Mutating a nanobody against a Chloroflexota NIPSNAP family protein

Target, a NIPSNAP family protein from Chloroflexota: MICFYSNQRKVNVIYELRIYECFAGKLSNLHDRFANHTMKLFEKQGITNIGYWVTDVGPNSNELTYILGFKDAAHRTKSWENFRNDPEWQKVFEESHADGIIVKNVRNQILIPTPYSPVK

Starting nanobody, numbered sequentially like the target: EVQLVESGGGLVQPGGSLRLSCTASGMTSNLYVMGWYRQAPGNQRELAATITNKGTTSYADSVKGRFTISRDKNTVYLQMNSLKPEDTAVYYCHLAEQPPDNPLELYWGQGTQVTVSS

This is the structural model for those sequences.
């Protein structure tokens, strides 16, 4: 199965870094939503979960940092569209906001790995 | 792309009422939540009230029983009764939606001043 690596070198895998800053007291709600629902729904739509972190030391501890992987830009666009239109996700979105808005601020970056990155 | 147009602020005496409105346009989906946040001078912006696209409401403890949030299509209203001097703030319309190419986008209005003074 060696040959599939050579054929996949033309694919520009991209990653998306996302940082969600929560309103006071809402970070646990966000963790529950991701742990119980969102990560599975991402995989359902072909979005790759790379990693999820909390800030241990930094300027803001009330946030979730995570990285997703996509095959390319077109795959990213279609995957988000499919995710948004998934009725299961729409139910989760509504239910998670029954006690107010969770996320105060979102920052993101679309990333391409360097040649030396262990994650390619 | 999303635009929020706020109105209804002003000057009122303690015990008075005001009604804020916010009309949203340019949303790319029906998966969104709107709300009102407020910021007094020297303070951080804080929640007043929210409403989901299915009509579920939430309120800060400081305004429960006095403020009512409601929605008519893309316009959200905040009815503010029994106003107190501590309600003096800039009130911001807020919208969170999930557009086609991003799991979450956040928007803020320019704000409308509410002043409660004797």

All structures and binding outcomes here are computed, and none has been measured.

Trial 1 mutates the starting binder with L31V and P100V, and predicted binding drops. Originally, L31 in CDR1 rests against target Q90 and F93, while P100 in CDR3 touches target R84 and forms a backbone hydrogen bond with target E81. The variant cannot be placed reliably, leaving the cause unclear. The starting design remains the current lead.

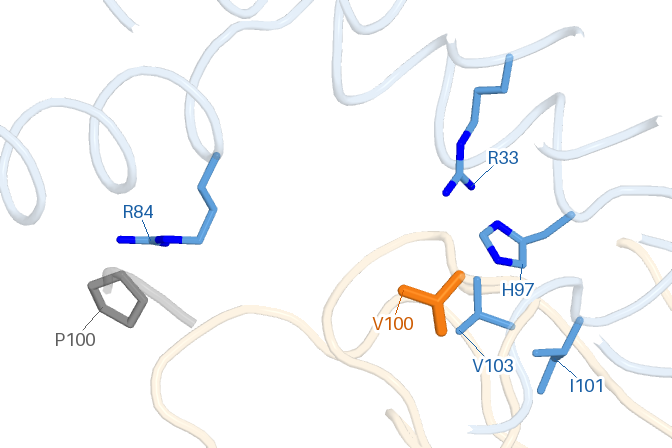
P100V, overlaid on the earlier pose, with target R33, R84, H97, I101 and V103; in all close-ups, old side chains are gray, new ones orange and target residues blue. Each close-up shows one of several predicted models, with close polar atoms joined by dashes; the text counts only contacts that most of the models share.

In trial 2, the Q98S variant should bind far more tightly than the current lead. CDR3 residue Q98 lies against target F83, R84 and W89, hydrogen bonding to W89. Serine keeps a bond to W89 and packs against W89 and F93. A short polar side chain probably fits this aromatic patch with less crowding. Q98S is carried forward.

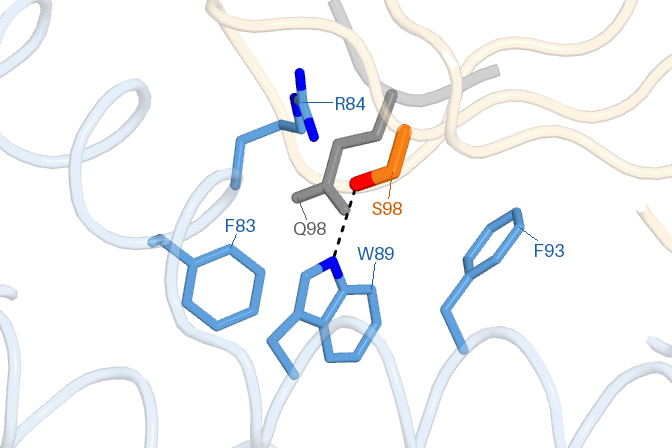
Q98S with target F83, R84, W89 and F93.

If N30D, S58K and P99T are introduced, as in trial 3, binding is expected to improve. N30 only grazes target R84, whereas D30 forms a salt bridge with it. In CDR2, K58 replaces serine's hydrogen bond to target D99 with a salt bridge and reaches target G100. Position 99 stays peripheral. Charge pairing plausibly helps, though no mutation is isolated. All three are kept.

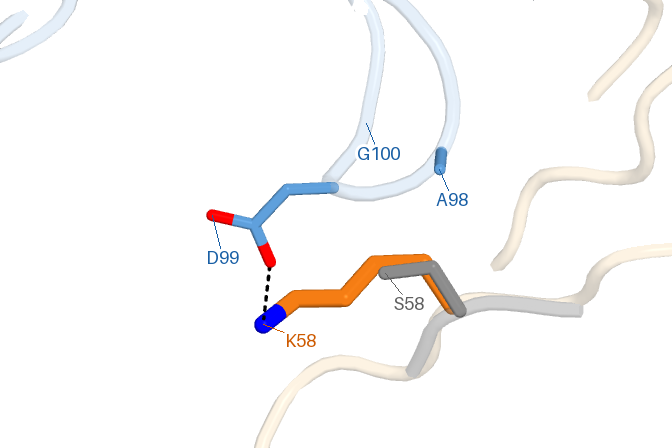
S58K with target A98, D99 and G100.

Given D30F and L31V in trial 4, predicted binding falls sharply. F30 loses the salt bridge to target R84 and finds no stable partner. V31 keeps target Q90 but no longer reaches R84 or F93. Losing both charge pairing and hydrophobic contact may explain the fall.

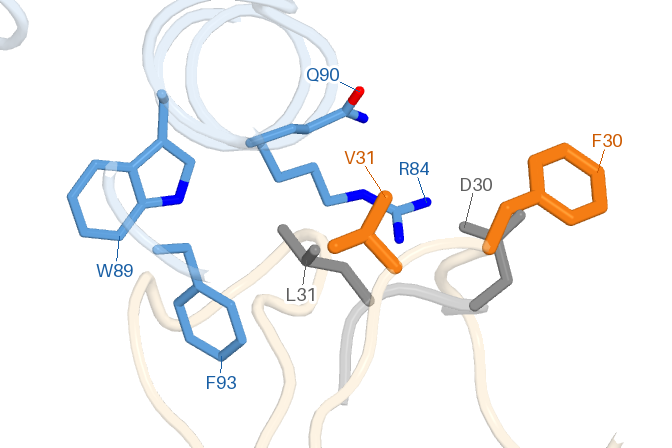
L31V and D30F with target R84, W89, Q90 and F93.

Trial 5's variant, L31M with P103Y, should bind much less tightly than the current lead. M31 retains target Q90 and F93 and trades R84 for W89. In CDR3, P103 nestles against target R18, W80 and F83, but tyrosine meets V106 instead. Binder S98 also loses its bond to target W89, suggesting a disturbed loop.

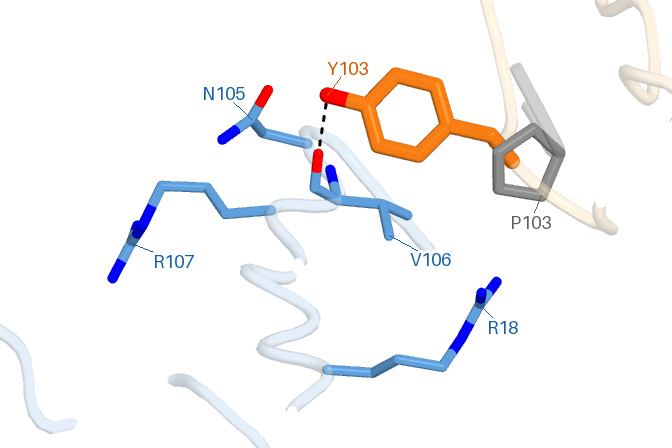
P103Y, with the old binder overlaid on the new pose, beside target R18, N105, V106 and R107.

With S29M and S98I in trial 6, binding is expected to weaken greatly. The serines' side chains hydrogen bond to the target, S29 to R84 and S98 to W89, which neither hydrophobic replacement can do. That is a possible cause, but the model finds no dependable arrangement to confirm it.

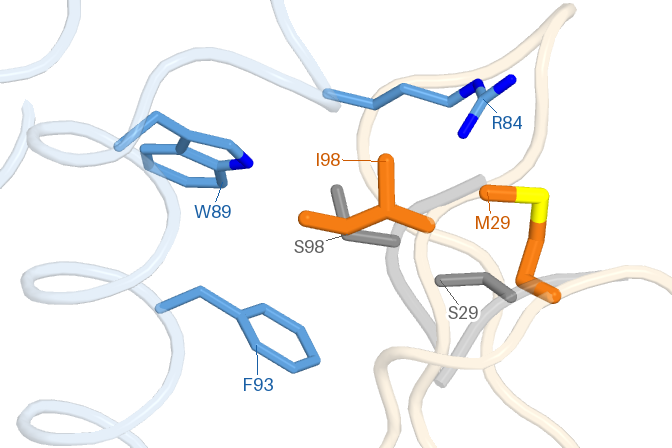
S98I and S29M with target R84, W89 and F93.

Trial 7 combines V33H, S98E and N102Q, and computed binding drops steeply. In the current lead, V33 contacts target F93, H97 and I101, and N102 hydrogen bonds to target R18. Every replacement is larger, and glutamate would bring charge beside target W89 and F93. Crowding is conceivable, but the variant's position is uncertain.

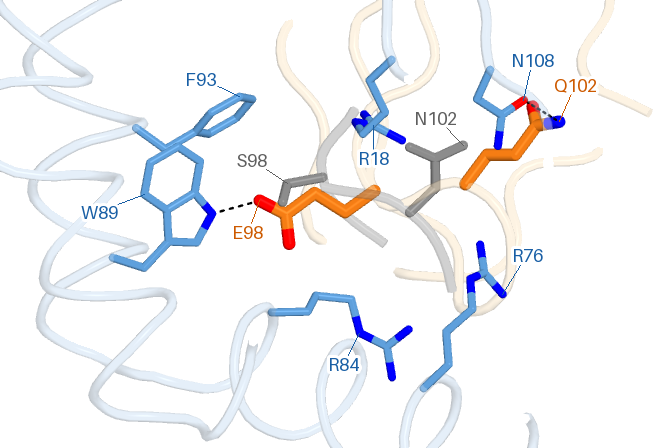
S98E and N102Q with target R18, R76, R84, W89, F93 and N108.

The Y32F, S98V and L106P variant of trial 8 should bind far more weakly than the current lead. Y32 only brushes target F93, while L106 lies along the target from V103 to V106. Valine removes the hydroxyl at 98, and proline restricts the CDR3 backbone. Either could hurt, but no trustworthy complex emerges.

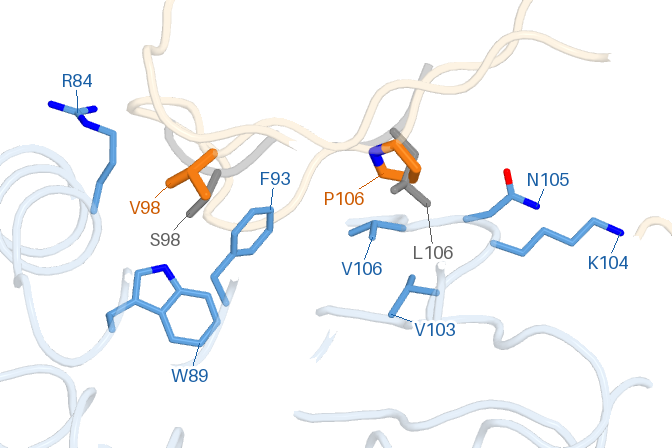
L106P and S98V with target R84, W89, F93 and V103 to V106.

If trial 9's K54L, T99I and D101E are introduced, predicted binding weakens. L54 keeps lysine's contacts with target E94. From marginal positions, I99 now packs against target W80, F83 and R84, and E101 forms a salt bridge with target R76. However, binder S29, L31 and S98 lose contacts with target R84, which may outweigh the gains.

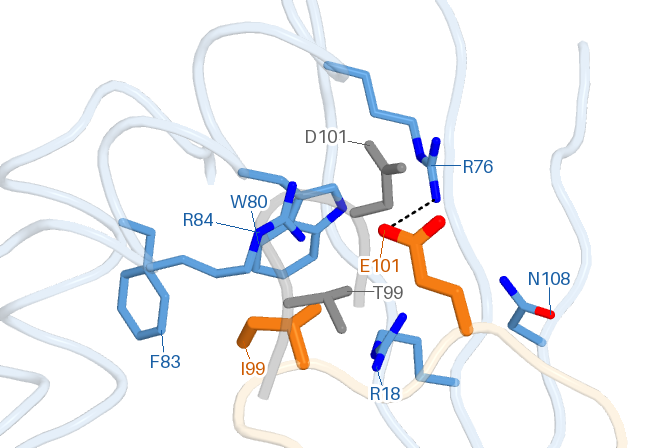
D101E and T99I, with the old binder overlaid on the new pose, beside target R18, R76, W80, F83, R84 and N108.

Given P103A alone in trial 10, modelled binding drops. Like the earlier tyrosine, alanine leaves target R18, W80 and F83 for V106. Binder D101 gains a salt bridge with target R76 but also approaches the like-charged E16. Proline's ring probably both fills its site and shapes the loop.

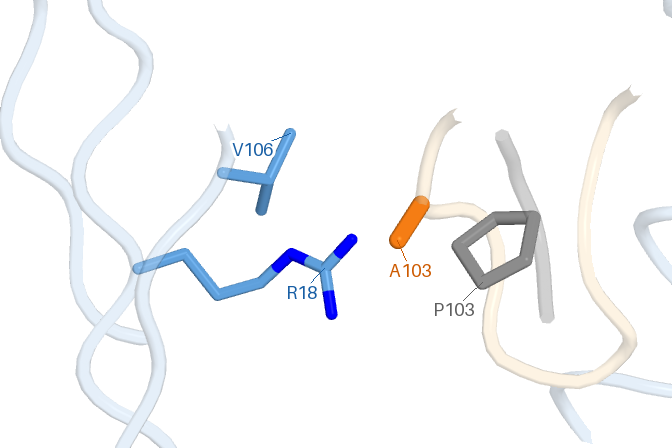
P103A, with the old binder overlaid on the new pose, beside target R18 and V106.

In trial 11, the L31D variant should bind less tightly than the current lead. Leucine sits against target R84, Q90 and F93, whereas aspartate scarcely reaches Q90 and F93 and forms no salt bridge with R84. A short, charged group seems a poor substitute beside the aromatic ring. Nothing from trials 4 to 11 is retained.

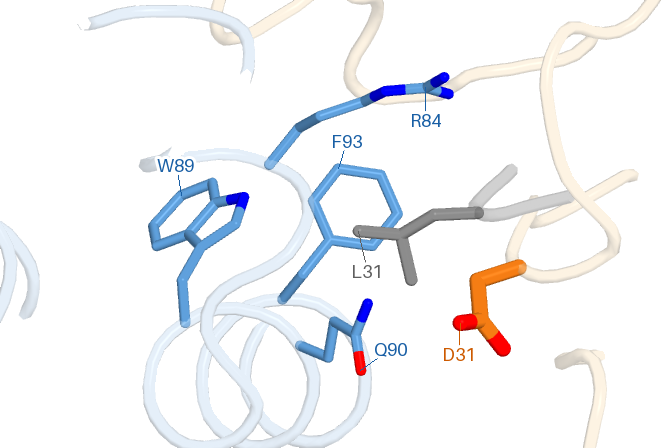
L31D with target R84, W89, Q90 and F93.

With E97Q in trial 12, binding is expected to improve. This CDR3 position only skims target F93 before and after, so its own contacts do not explain the gain. Framework W108 newly touches target I101 and hydrogen bonds to the target's K104 backbone, while binder V33 and T50 lose target I101. Removing the charge may act indirectly. E97Q joins the current lead.

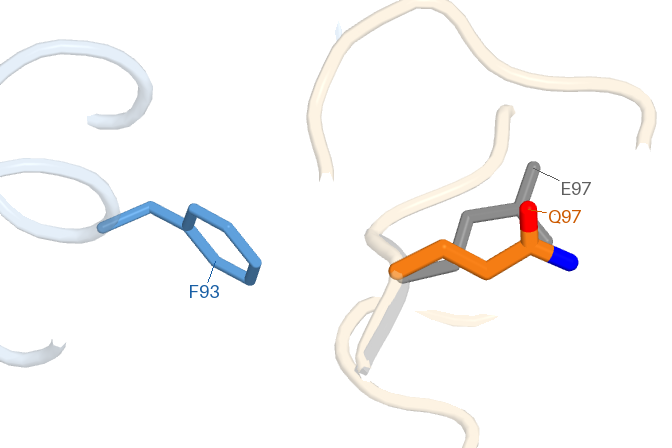
E97Q with target F93.

Trial 13 makes S98Y, P103I and L106V, and predicted binding falls a long way. Y98 keeps target F93 but loses the bond to W89. I103 leaves target R18, W80 and F83 for V106 and N108, and the shortened residue 106 only grazes target V103. The whole binder shifts, so the losses cannot be apportioned, and the variant is dropped.

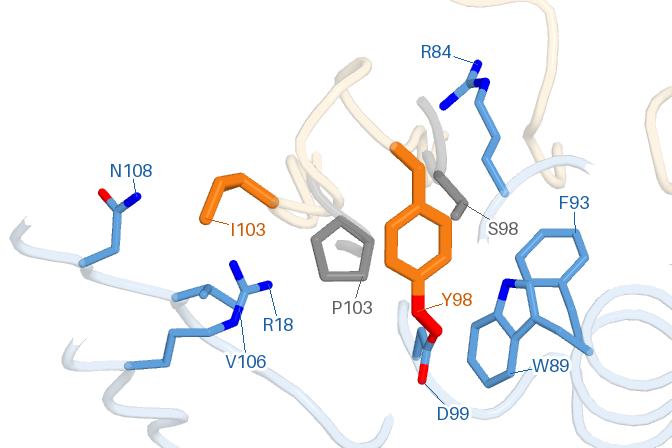
S98Y and P103I with target R18, R84, W89, F93, D99, V106 and N108.

The L31I, V33L and P100I variant of trial 14 should bind much more weakly than the current lead. I31 has no lasting contact, L33 gives up target H97, and I100 swaps the backbone bond with target E81 for one with R76. The binder moves, and S29 and D30 release target R84. Preserving hydrophobicity appears insufficient when shapes change, and none is kept.

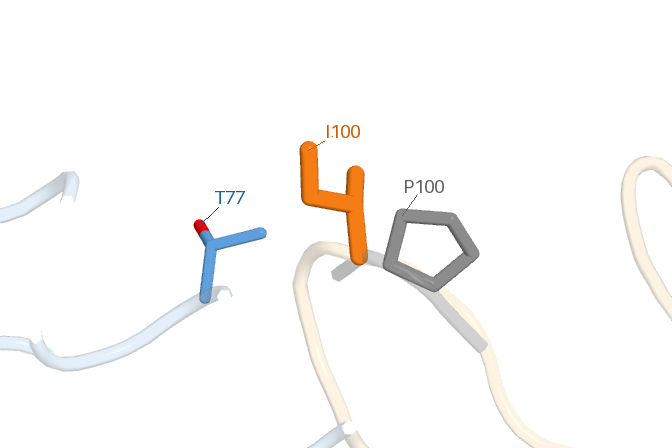
P100I, with the old binder overlaid on the new pose, beside target T77.

If K58R, T99Y and N102Q are introduced, as in trial 15, computed binding weakens severely. Arginine preserves the charge that pairs with target D99, tyrosine adds bulk near target W80 and R84, and glutamine lengthens the partner of target R18. Without a credible placement, the cause is unresolved. The current lead stands.

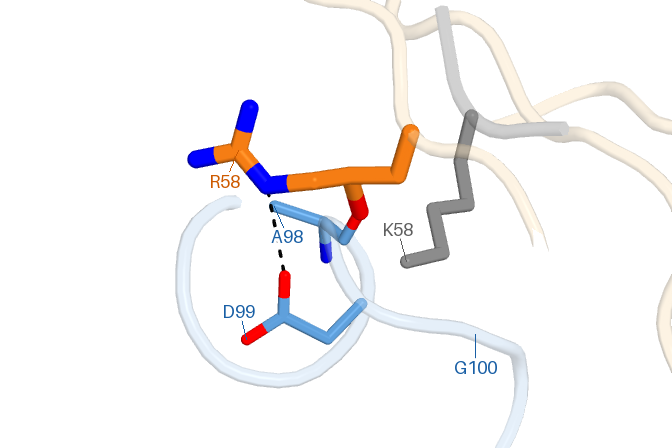
K58R with target A98, D99 and G100.

Given T99S and L106A in trial 16, predicted binding rises. S99, like threonine, stays at the edge of target W80 and R84. A106 keeps only target N105 from leucine's broad contact, while binder V33 and T50 regain target I101 and T52 meets target H97. The smaller residues may let the binder settle better, though neither is tested alone. Both are carried forward.

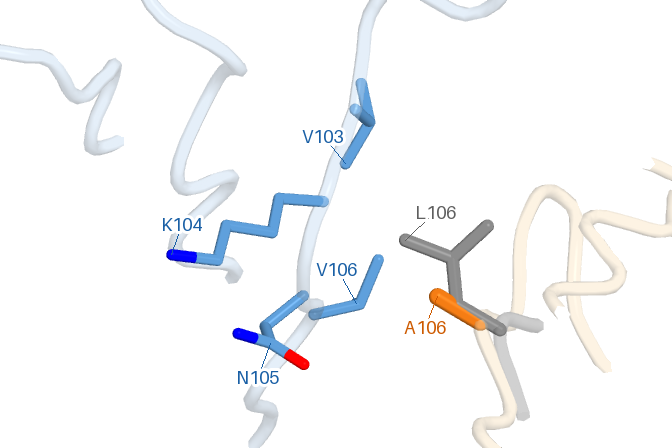
L106A with target V103, K104, N105 and V106.

In trial 17, the D101S and N102S variant should bind more tightly than the current lead. Position 101 remains barely in reach of target R76 and W80, and S102 preserves the hydrogen bond to target R18. Binder N53 gains a backbone hydrogen bond to target E94. These small differences do not clearly explain the improvement. Both mutations are kept.

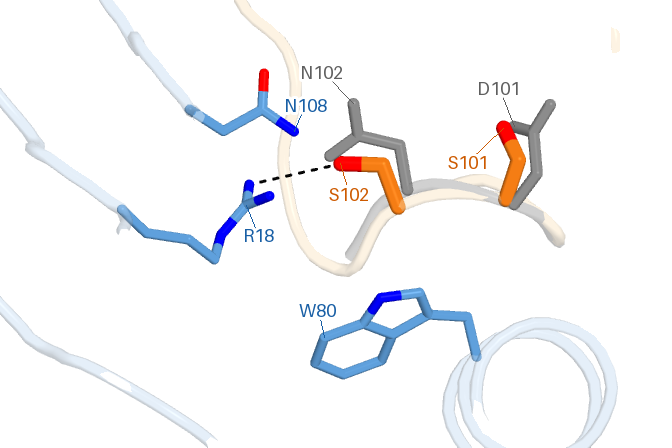
N102S and D101S with target R18, W80 and N108.

This variant is the best overall and is predicted to bind far better than the start, with a confidently modelled interface. It carries N30D, S58K, E97Q, Q98S, P99S, D101S, N102S and L106A: EVQLVESGGGLVQPGGSLRLSCTASGMTSDLYVMGWYRQAPGNQRELAATITNKGTTKYADSVKGRFTISRDKNTVYLQMNSLKPEDTAVYYCHLAQSSPSSPLEAYWGQGTQVTVSS

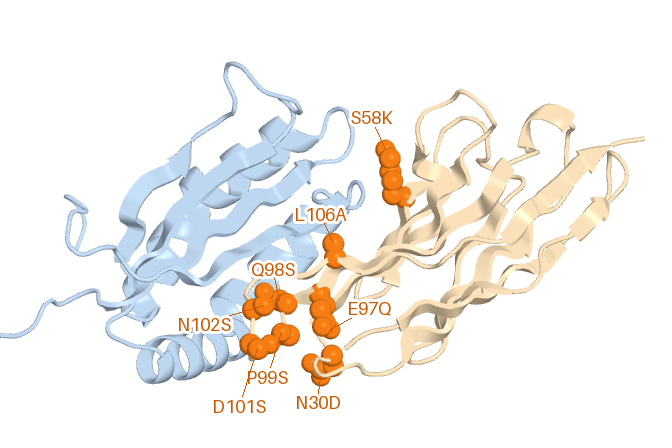
The final complex, with the target pale blue, the binder pale orange and side chains that differ from the start as orange spheres.

The predictions favor a binder that fits closely against the target's helical aromatic residues. Serine at 98 bonds to target W89 and gives the clearest single gain. Leucine at 31 covers target Q90 and F93, and proline at 103 meets target R18, W80 and F83. Around them, the favored designs pair S29 and D30 with target R84, K58 with target D99, and P100's backbone with target E81. Binder V33 covers target H97 and I101, CDR2 hydrogen bonds to target E94, and framework W108 meets target F23, K104 and N105.

The models also favor neutral glutamine at 97 and small residues at 99, 101, 102 and 106, although the small residues were tested only in combination. They argue against replacing L31 or P103, and against larger or hydrophobic residues at 98, which fared badly in every combination tried. Extra contacts are not enough when they come at the expense of those around target R84, W89 and F93.